User: I'm looking at a mostly helical face of a target, where a greasy patch lies beside acidic and polar side chains and a loop runs along one edge. A nanobody covers it, and I want to learn what makes that nanobody a better binder. The target is a TerB family tellurite resistance protein from a Saprospiraceae bacterium, possibly just one domain of it. These are the sequences I begin with.
Target: MSIFEQPERVRKELIALLFKMVRSDHTIDQKEWAYILQVAETLGLDEGQVHEIFSNKEIYVLHPPKSERERMTILYYLLFLMKIDGHIDQREKDLIREYGFKLGFRTAMTDEMIVLIQDHAQKKFDPELMLDKIRKYSN
Starting nanobody: QVQLVESGGGLVQAGGSLRLSCAASGITVSRSLMAWYRQDPGKQRALVARIDRRGNITYDDSVKGRFTISRDNAKNTVHLQMNSLKPEDTAVYYCNAFDLDTNEEYWGQGTQVTVSS

The predicted pose of the binder on its target:
Amino acid sequence: MSIFEQPERVRKELIALLFKMVRSDHTIDQKEWAYILQVAETLGLDEGQVHEIFSNKEIYVLHPPKSERERMTILYYLLFLMKIDGHIDQREKDLIREYGFKLGFRTAMTDEMIVLIQDHAQKKFDPELMLDKIRKYSN
Amino acid sequence: QVQLVESGGGLVQAGGSLRLSCAASGITVSRSLMAWYRQDPGKQRALVARIDRRGNITYDDSVKGRFTISRDNAKNTVHLQMNSLKPEDTAVYYCNAFDLDTNEEYWGQGTQVTVSS
Repeated sequence: MSIFEQPERVRKELIALLFKMVRSDHTIDQKEWAYILQVAETLGLDEGQVHEIFSNKEIYVLHPPKSERERMTILYYLLFLMKIDGHIDQREKDLIREYGFKLGFRTAMTDEMIVLIQDHAQKKFDPELMLDKIRKYSN
Repeated sequence: QVQLVESGGGLVQAGGSLRLSCAASGITVSRSLMAWYRQDPGKQRALVARIDRRGNITYDDSVKGRFTISRDNAKNTVHLQMNSLKPEDTAVYYCNAFDLDTNEEYWGQGTQVTVSS
């Protein structure tokens, strides 16, 4: 069963958010585009839908899911996207903190997730591993 | 071993055309994100055009309407048709492949494009 069972609209909102997080001063890099396609595939969206969302990203507004697990998975997707090019810079940290707050997370937990993702050498995302680590810090 | 070999660069007058080709081996272009990048001296490589597995295309705004990326799956080759060339298009152009199955990225050696006034 998919970790995201939300309506198609909500799944598209996540993809639009990923595109909004990417720098707008140049065309999206291959690594970032590939990651967004892989997230979209996990959400049951095809490449044509991804291109449509990219072209219209400003019309989508994220409605956070009720499930904490799903909200943590969204934050993980944002963090992994920001890490793809290397270290997360201050602009990216500020954006992550902003969206972490909107997703209902304390700033301290979001900051610890930033530290965890920067130290992680893993090339592919694994939300379940990150969720387990966050539970350790939340106790 | 993955190899990307670019060809078709050269010197051309402004307003002219060039066709770049990227012959791939060790990777299947139809299963990859294929792209052309450009690099100006002292700058990072910048994406010019991308074609995905289903044929969806993204262009940098500066080349829309003038450049066309295409793919020949039978020859395992990607092309960049460059029309209405401007001096500003002068750069080294690189073929890039991203294998969506392995998350590995590959670069060609680049081909020089020079557009004279």
How does the nanobody sit on this surface?

Model: Residues are numbered straight along each chain, so the nanobody numbers are not a standard antibody scheme. In the starting model, the binder's L33, F98 and L100 lie against the target's helical patch around W33, A34 and L37. The binder's R50 reaches the target's Q30 and the backbone of I28, while its R53 pairs with the target's E47. Everything said here about structure or binding comes from computation, not from laboratory measurement. Each edit is made on the best design so far, which I call the incumbent.

User: Trial 1 is R54G, in CDR2. What does the arginine do, and what happens without it?

Model: R54 packs on the target's E47 and also holds it through a backbone hydrogen bond. Replacing it with glycine is predicted to improve binding, so R54G joins the incumbent. G54 keeps the backbone hydrogen bond, and the binder's L33 now also packs on the target's Q30. The likely lesson is that the long, charged side chain is dispensable here, since the backbone contact survives without it.

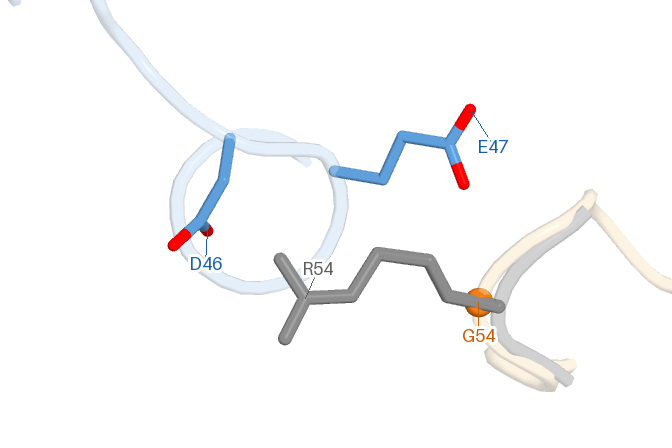
Close-up of R54G near the target's D46 and E47, with the old side chain in gray, the new residue in orange and the target's residues in blue. In every panel, a dashed line is a polar contact in that particular model; the text counts only contacts that most of the models share.

User: Trial 2 is N96Y, in CDR3. What is at stake there?

Model: N96 is a small polar residue that hydrogen-bonds to the target's Q30. The tyrosine is predicted to be strongly deleterious, and the incumbent stays as it is. The model finds no trustworthy placement for the variant, so its new contacts can't be read. One plausible reason is size: a bulky aromatic ring replaces a compact side chain at a spot that is already in contact with the target.

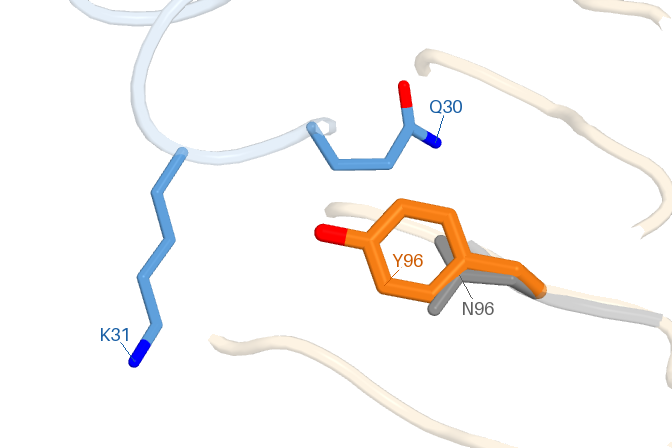
Close-up of N96Y near the target's Q30 and K31, with the variant laid onto the earlier design's pose.

User: Trial 3 moves to CDR1 with L33S. What does L33 contribute?

Model: L33 packs on the target's Q30, W33 and A34, and its backbone hydrogen-bonds to Q30. With serine there, the design is far less likely to bind, by the model, so the leucine is kept. No dependable pose emerges for the variant. Serine is smaller and polar, so it probably can't replace the greasy contact that leucine makes with W33 and A34.

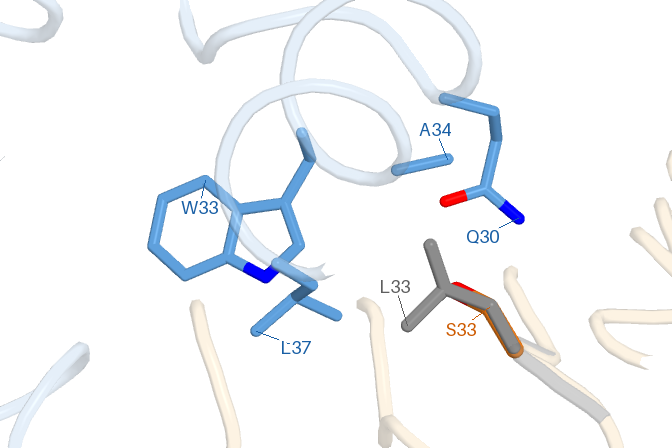
Close-up of L33S near the target's Q30, W33, A34 and L37, with the variant laid onto the earlier design's pose.

User: Trial 4 is R53F, back in CDR2. How does that arginine meet the target?

Model: R53 forms a salt bridge with the target's E47, and its backbone hydrogen-bonds to the same residue. Phenylalanine ranks worse, and the incumbent is unchanged. F53 still packs on E47, but the salt bridge and the backbone hydrogen bond are both gone, and L33 no longer packs on the target's Q30. An uncharged ring can't answer the glutamate's negative charge, which probably accounts for at least part of the loss.

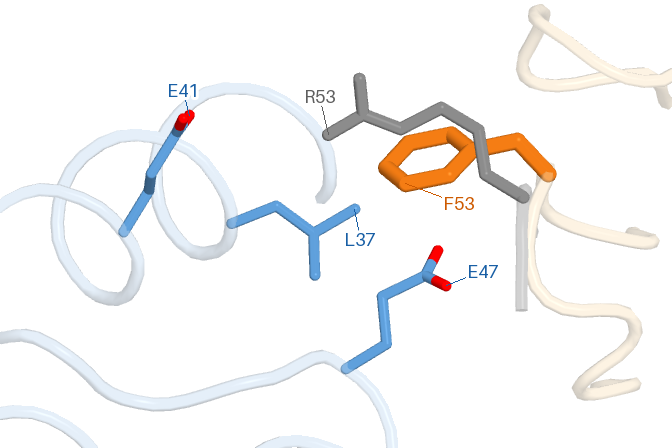
Close-up of R53F near the target's L37, E41 and E47.

User: Trial 5 is L100F, in CDR3. What is leucine doing, and does a ring suit the spot?

Model: L100 packs on the target's A34, and its backbone hydrogen-bonds to Q38. Phenylalanine is predicted to be beneficial, and it is carried forward. F100 packs on A34, L37 and Q38, a wider footprint, although the backbone hydrogen bond to Q38 is no longer seen. Nearby, R53 gains packing on E47 and N96 gains packing on Q30, while F98 loses its packing on Q30. The larger greasy side chain probably covers more of this patch, enough to offset the lost hydrogen bond.

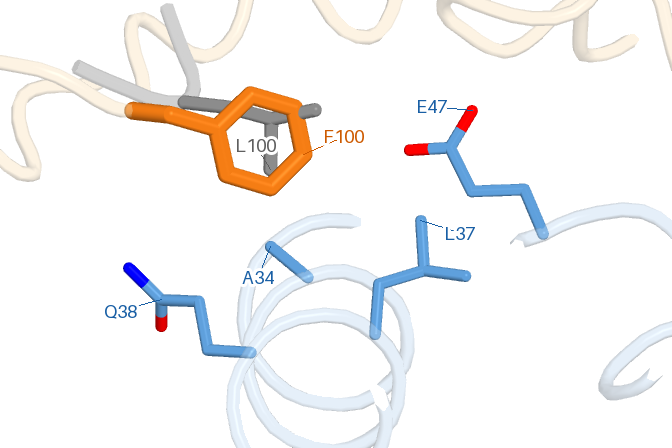
Close-up of L100F near the target's A34, L37, Q38 and E47.

User: Trial 6 makes three edits together: T58I + F98Y + N103Q. Where do those residues start?

Model: T58, in CDR2, only grazes the target's W33 and H51. F98 and N103 are in CDR3: F98 packs on K31 and A34, and N103 hydrogen-bonds to Q38. As a set, the edits are expected to help, and all three enter the incumbent.

I58 now packs on W33, H51 and F54, while Y98 keeps the contacts F98 had. Q103 turns to another part of the target, packing on K124 and F125 and hydrogen-bonding to the backbone of F125. Beside it, the backbone of T102 hydrogen-bonds to K124, and E104 forms a salt bridge with K124. The added greasy contact at I58 and the new contacts around K124 could both contribute, but the trial can't divide the credit among the three edits.

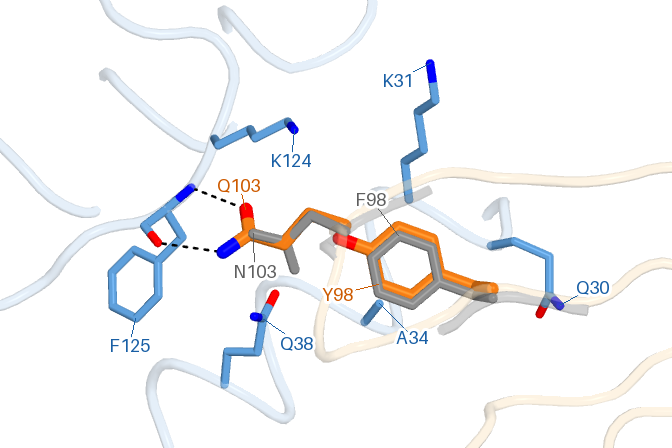
Close-up of F98Y and N103Q near the target's Q30, K31, A34, Q38, K124 and F125.

User: Trial 7 is F100Y, which adds a hydroxyl to the ring at that position. Does it matter?

Model: F100 packs on the target's A34, L37 and Q38. Tyrosine is predicted to impair binding, so phenylalanine stays. Y100 packs on the same three residues, but R53 loses its packing on E47. The added hydroxyl makes no hydrogen bond to the target in the model, so a polar group beside a largely greasy patch may be a cost without a return.

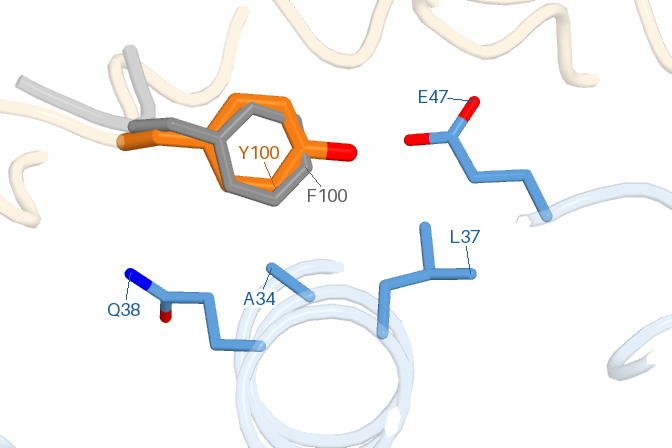
Close-up of F100Y near the target's A34, L37, Q38 and E47.

User: Trial 8 is R50I, in CDR2. Could a greasy residue do the arginine's job?

Model: R50 does two things: its side chain hydrogen-bonds to the target's Q30 and to the backbone of I28, and it packs on W33. Isoleucine ranks far worse, and the incumbent holds. I50 still packs on W33, and the neighbors even pick up contacts: L33 packs on L37, Y37 hydrogen-bonds to the backbone of Q30, and Y98 packs on Q30. What I50 can't supply is the arginine's hydrogen bonding, and that is the likeliest reason for the large drop.

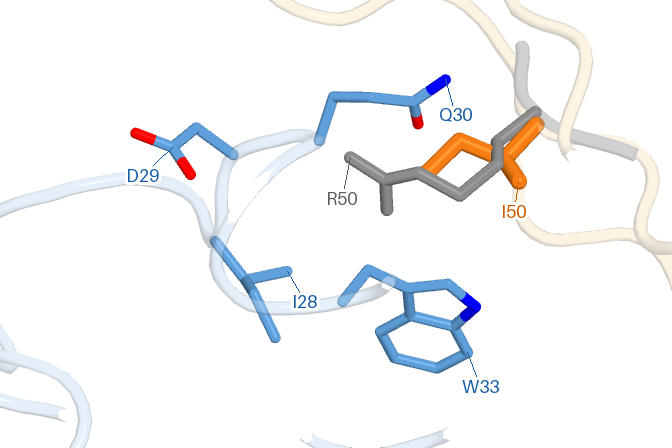
Close-up of R50I near the target's I28, D29, Q30 and W33.

User: Trial 9 returns to CDR3 with N96D, a change of nearly the same size that adds a negative charge. What then?

Model: In the incumbent, N96 hydrogen-bonds to the target's Q30 and packs on it. The aspartate is predicted to be neutral, so it isn't adopted. D96 shows the same hydrogen bond and the same packing. Being compact and polar seems to be enough for this contact, with the added charge neither helping nor hurting noticeably.

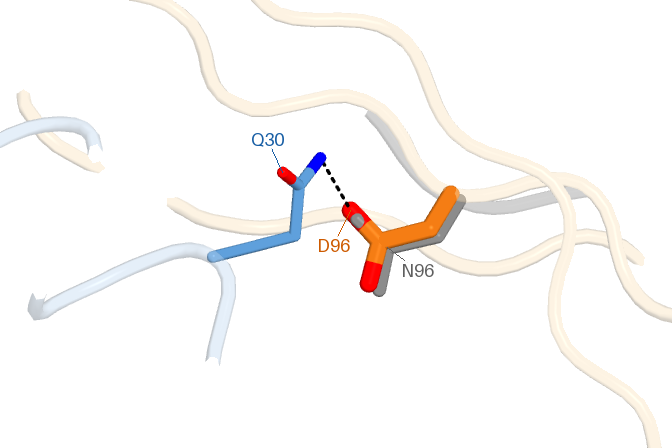
Close-up of N96D near the target's Q30.

User: Trial 10 is Q103P, also in CDR3. What does Q103 hold?

Model: Q103 packs on the target's K124 and F125, and its side chain hydrogen-bonds to the backbone of F125. Proline is expected to hurt, and glutamine is retained. P103 makes no lasting contact with the target. The losses spread to its neighbors, as T102 drops its backbone hydrogen bond to K124 and E104 drops its salt bridge there. Proline's side chain can't form the glutamine's hydrogen bond, and its rigidity may also disturb this part of the loop.

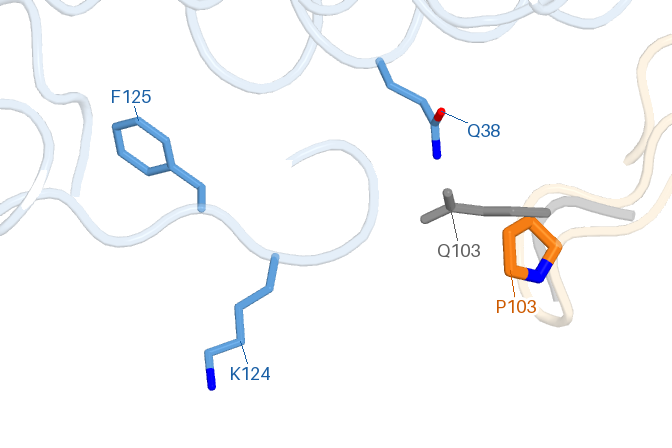
Close-up of Q103P near the target's Q38, K124 and F125.

User: Trial 11 is D52P, in CDR2. Isn't the aspartate close to a residue of the same charge?

Model: Yes, D52 packs on the target's E47, and the two negative charges lie near each other. Even so, removing the aspartate this way is predicted to be strongly deleterious, so D52 remains. P52 hardly meets E47, and I58 loses its packing on H51 and F54. Proline is rigid and may reshape CDR2, which would fit the loss at I58, though the contacts alone don't prove it.

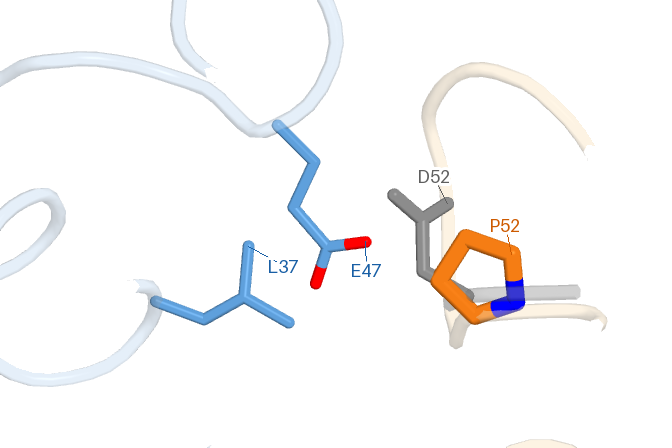
Close-up of D52P near the target's L37 and E47.

User: Trial 12 is I57L, swapping one greasy residue for another in CDR2. Is I57 part of the interface?

Model: Only marginally, since it just grazes the target's H51. The model sees no real difference in binding, and the incumbent keeps isoleucine. L57 has the same slight contact with H51. Two greasy side chains of similar size at the rim of the interface would be expected to behave alike.

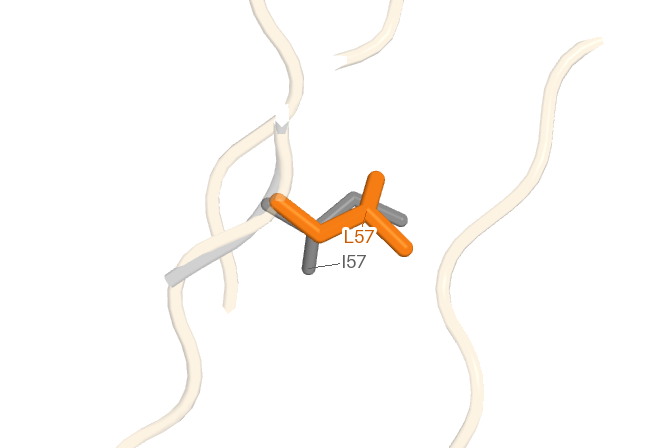
Close-up of I57L, with no target residue close enough to be drawn.

User: Trial 13 is D52Q. This one removes the negative charge without bringing in proline. Does that change the picture?

Model: The starting point is the same: D52 packs on the target's E47 despite the like charge. Glutamine is much less likely to bind, by the model, and the aspartate stays. On paper Q52 gains, with a hydrogen bond to W33 and packing on W33, L37 and E47. Yet R53 loses both its packing on E47 and its salt bridges with it, and N56 shifts its packing from H51 to E47. The longer side chain may be crowding out R53's pairing, so a longer list of contacts at one position need not mean a better design.

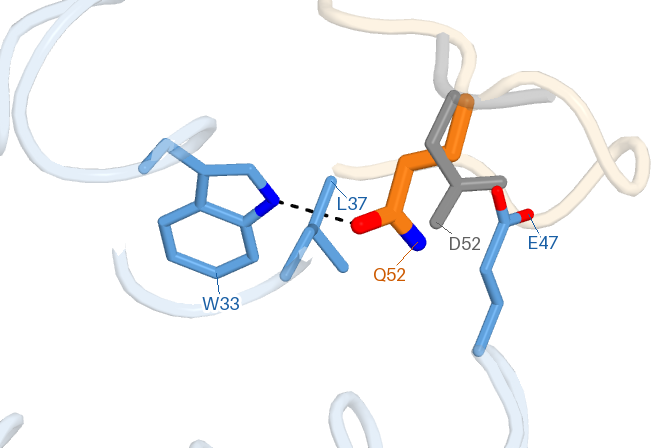
Close-up of D52Q near the target's W33, L37 and E47.

User: Trial 14 combines R50L + R53A + N96T. What do the three original residues do?

Model: R50 hydrogen-bonds to the target's Q30 and the backbone of I28, and packs on W33. R53 forms salt bridges with E41 and E47, packs on E47 and hydrogen-bonds to it through its backbone. N96 hydrogen-bonds to Q30 and packs on it. The combination ranks far worse, so none of it is kept.

L50 retains only the packing on W33, and A53 hardly reaches E47. T96 keeps its hydrogen bond to Q30 but not the packing. Y98 gains packing on Q30, while L33 loses its backbone hydrogen bond there. Losing two positive charges and their polar contacts is a likely cause, but the trial doesn't show how much each edit costs.

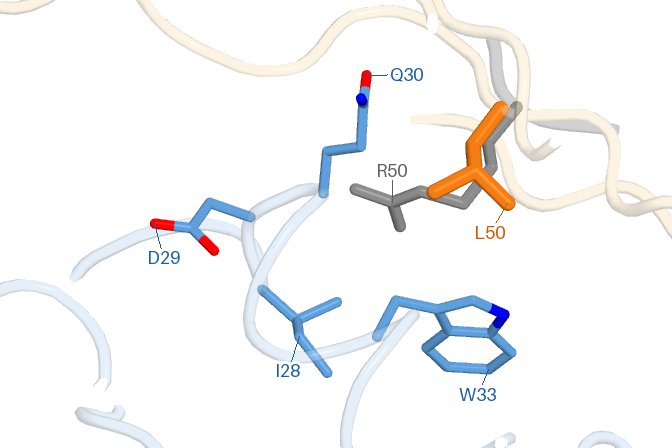
Close-up of R50L near the target's I28, D29, Q30 and W33.

User: Trial 15 is another set, A97L + F100Y + Q103V, all in CDR3. What do those positions contribute beforehand?

Model: A97 barely meets the target's Q30. F100 packs on A34, L37 and Q38, while Q103 packs on K124 and F125 and hydrogen-bonds to the backbone of F125. Together the edits are predicted to impair binding severely, and the incumbent is untouched. The model gives no reliable pose, so the contacts can't show which edit does the damage. Valine does lack the polar group that glutamine uses at F125, which may be part of it.

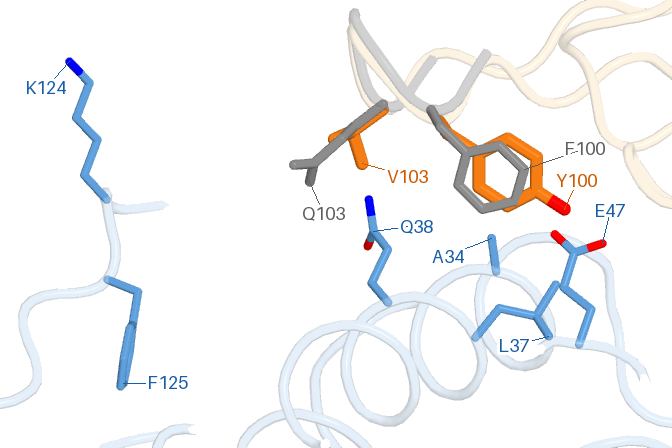
Close-up of F100Y and Q103V near the target's A34, L37, Q38, E47, K124 and F125.

User: Trial 16 is L33Y, putting a large aromatic residue in CDR1. What does it replace?

Model: It replaces the leucine that packs on the target's Q30, W33 and A34 while its backbone hydrogen-bonds to Q30. Tyrosine is predicted to be highly deleterious, and leucine is kept. Again there is no pose to rely on. Tyrosine is bulkier than leucine and carries a polar hydroxyl, so it probably fits poorly where a mid-sized greasy side chain sits against the helix.

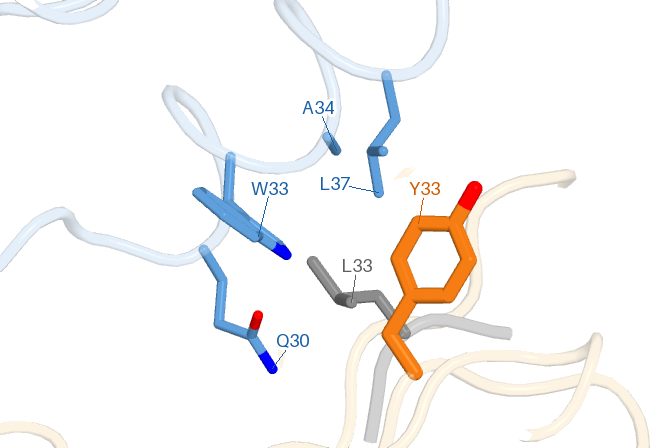
Close-up of L33Y near the target's Q30, W33, A34 and L37, with the old and new side chains shown.

User: Which design stands at the end?

Model: The overall best is the incumbent from trial 6, carrying R54G + L100F + T58I + F98Y + N103Q. It ranks far better than the starting nanobody, and its modelled interface is confident.
Final nanobody: QVQLVESGGGLVQAGGSLRLSCAASGITVSRSLMAWYRQDPGKQRALVARIDRGGNIIYDDSVKGRFTISRDNAKNTVHLQMNSLKPEDTAVYYCNAYDFDTQEEYWGQGTQVTVSS

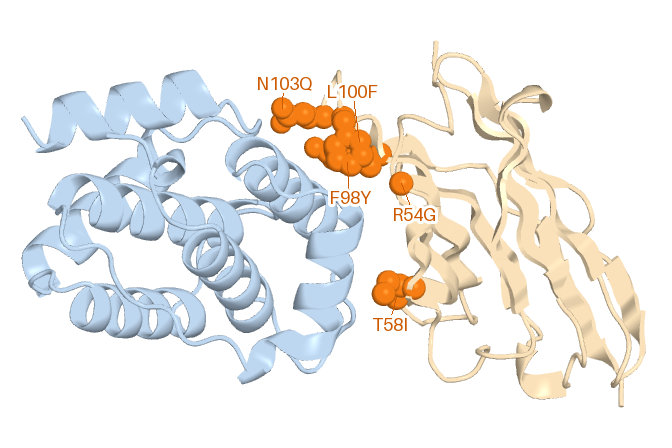
The whole final complex, with the target in pale blue, the binder in pale orange and the side chains that differ from the start as orange spheres.

User: What, then, does this target want from a binder?

Model: The predictions favor a greasy center framed by well-placed polar and charged contacts. At the target's W33, A34 and L37, they favor leucine at binder position 33, where both serine and tyrosine fail, and phenylalanine at 100, which ranks above leucine and tyrosine. Isoleucine at 58 adds greasy contact with W33, H51 and F54, though it was tested only alongside other edits.

Around that center, position 50 calls for arginine, which can hydrogen-bond to Q30 and the backbone of I28 as well as pack on W33. Arginine also suits position 53, facing the acidic E41 and E47. Position 96 favors a small polar residue: asparagine and aspartate rank alike, tyrosine does badly, and threonine was tried only within a losing set. Aspartate at 52 is worth keeping even though it lies near E47, as both replacements rank far worse. At 54, glycine is enough.

Near K124 and F125, glutamine at 103 is favored over proline, with T102 and E104 adding contacts to K124. Its advantage over the original asparagine is less certain, because that edit came with two others.

What to avoid is bulk at 96, polar replacements at 33, the loss of arginine at 50 or 53, and proline at 52 or 103. It is also unwise to judge an edit by its own new contacts alone, because D52Q gains several while its neighbor R53 loses its hold on E47.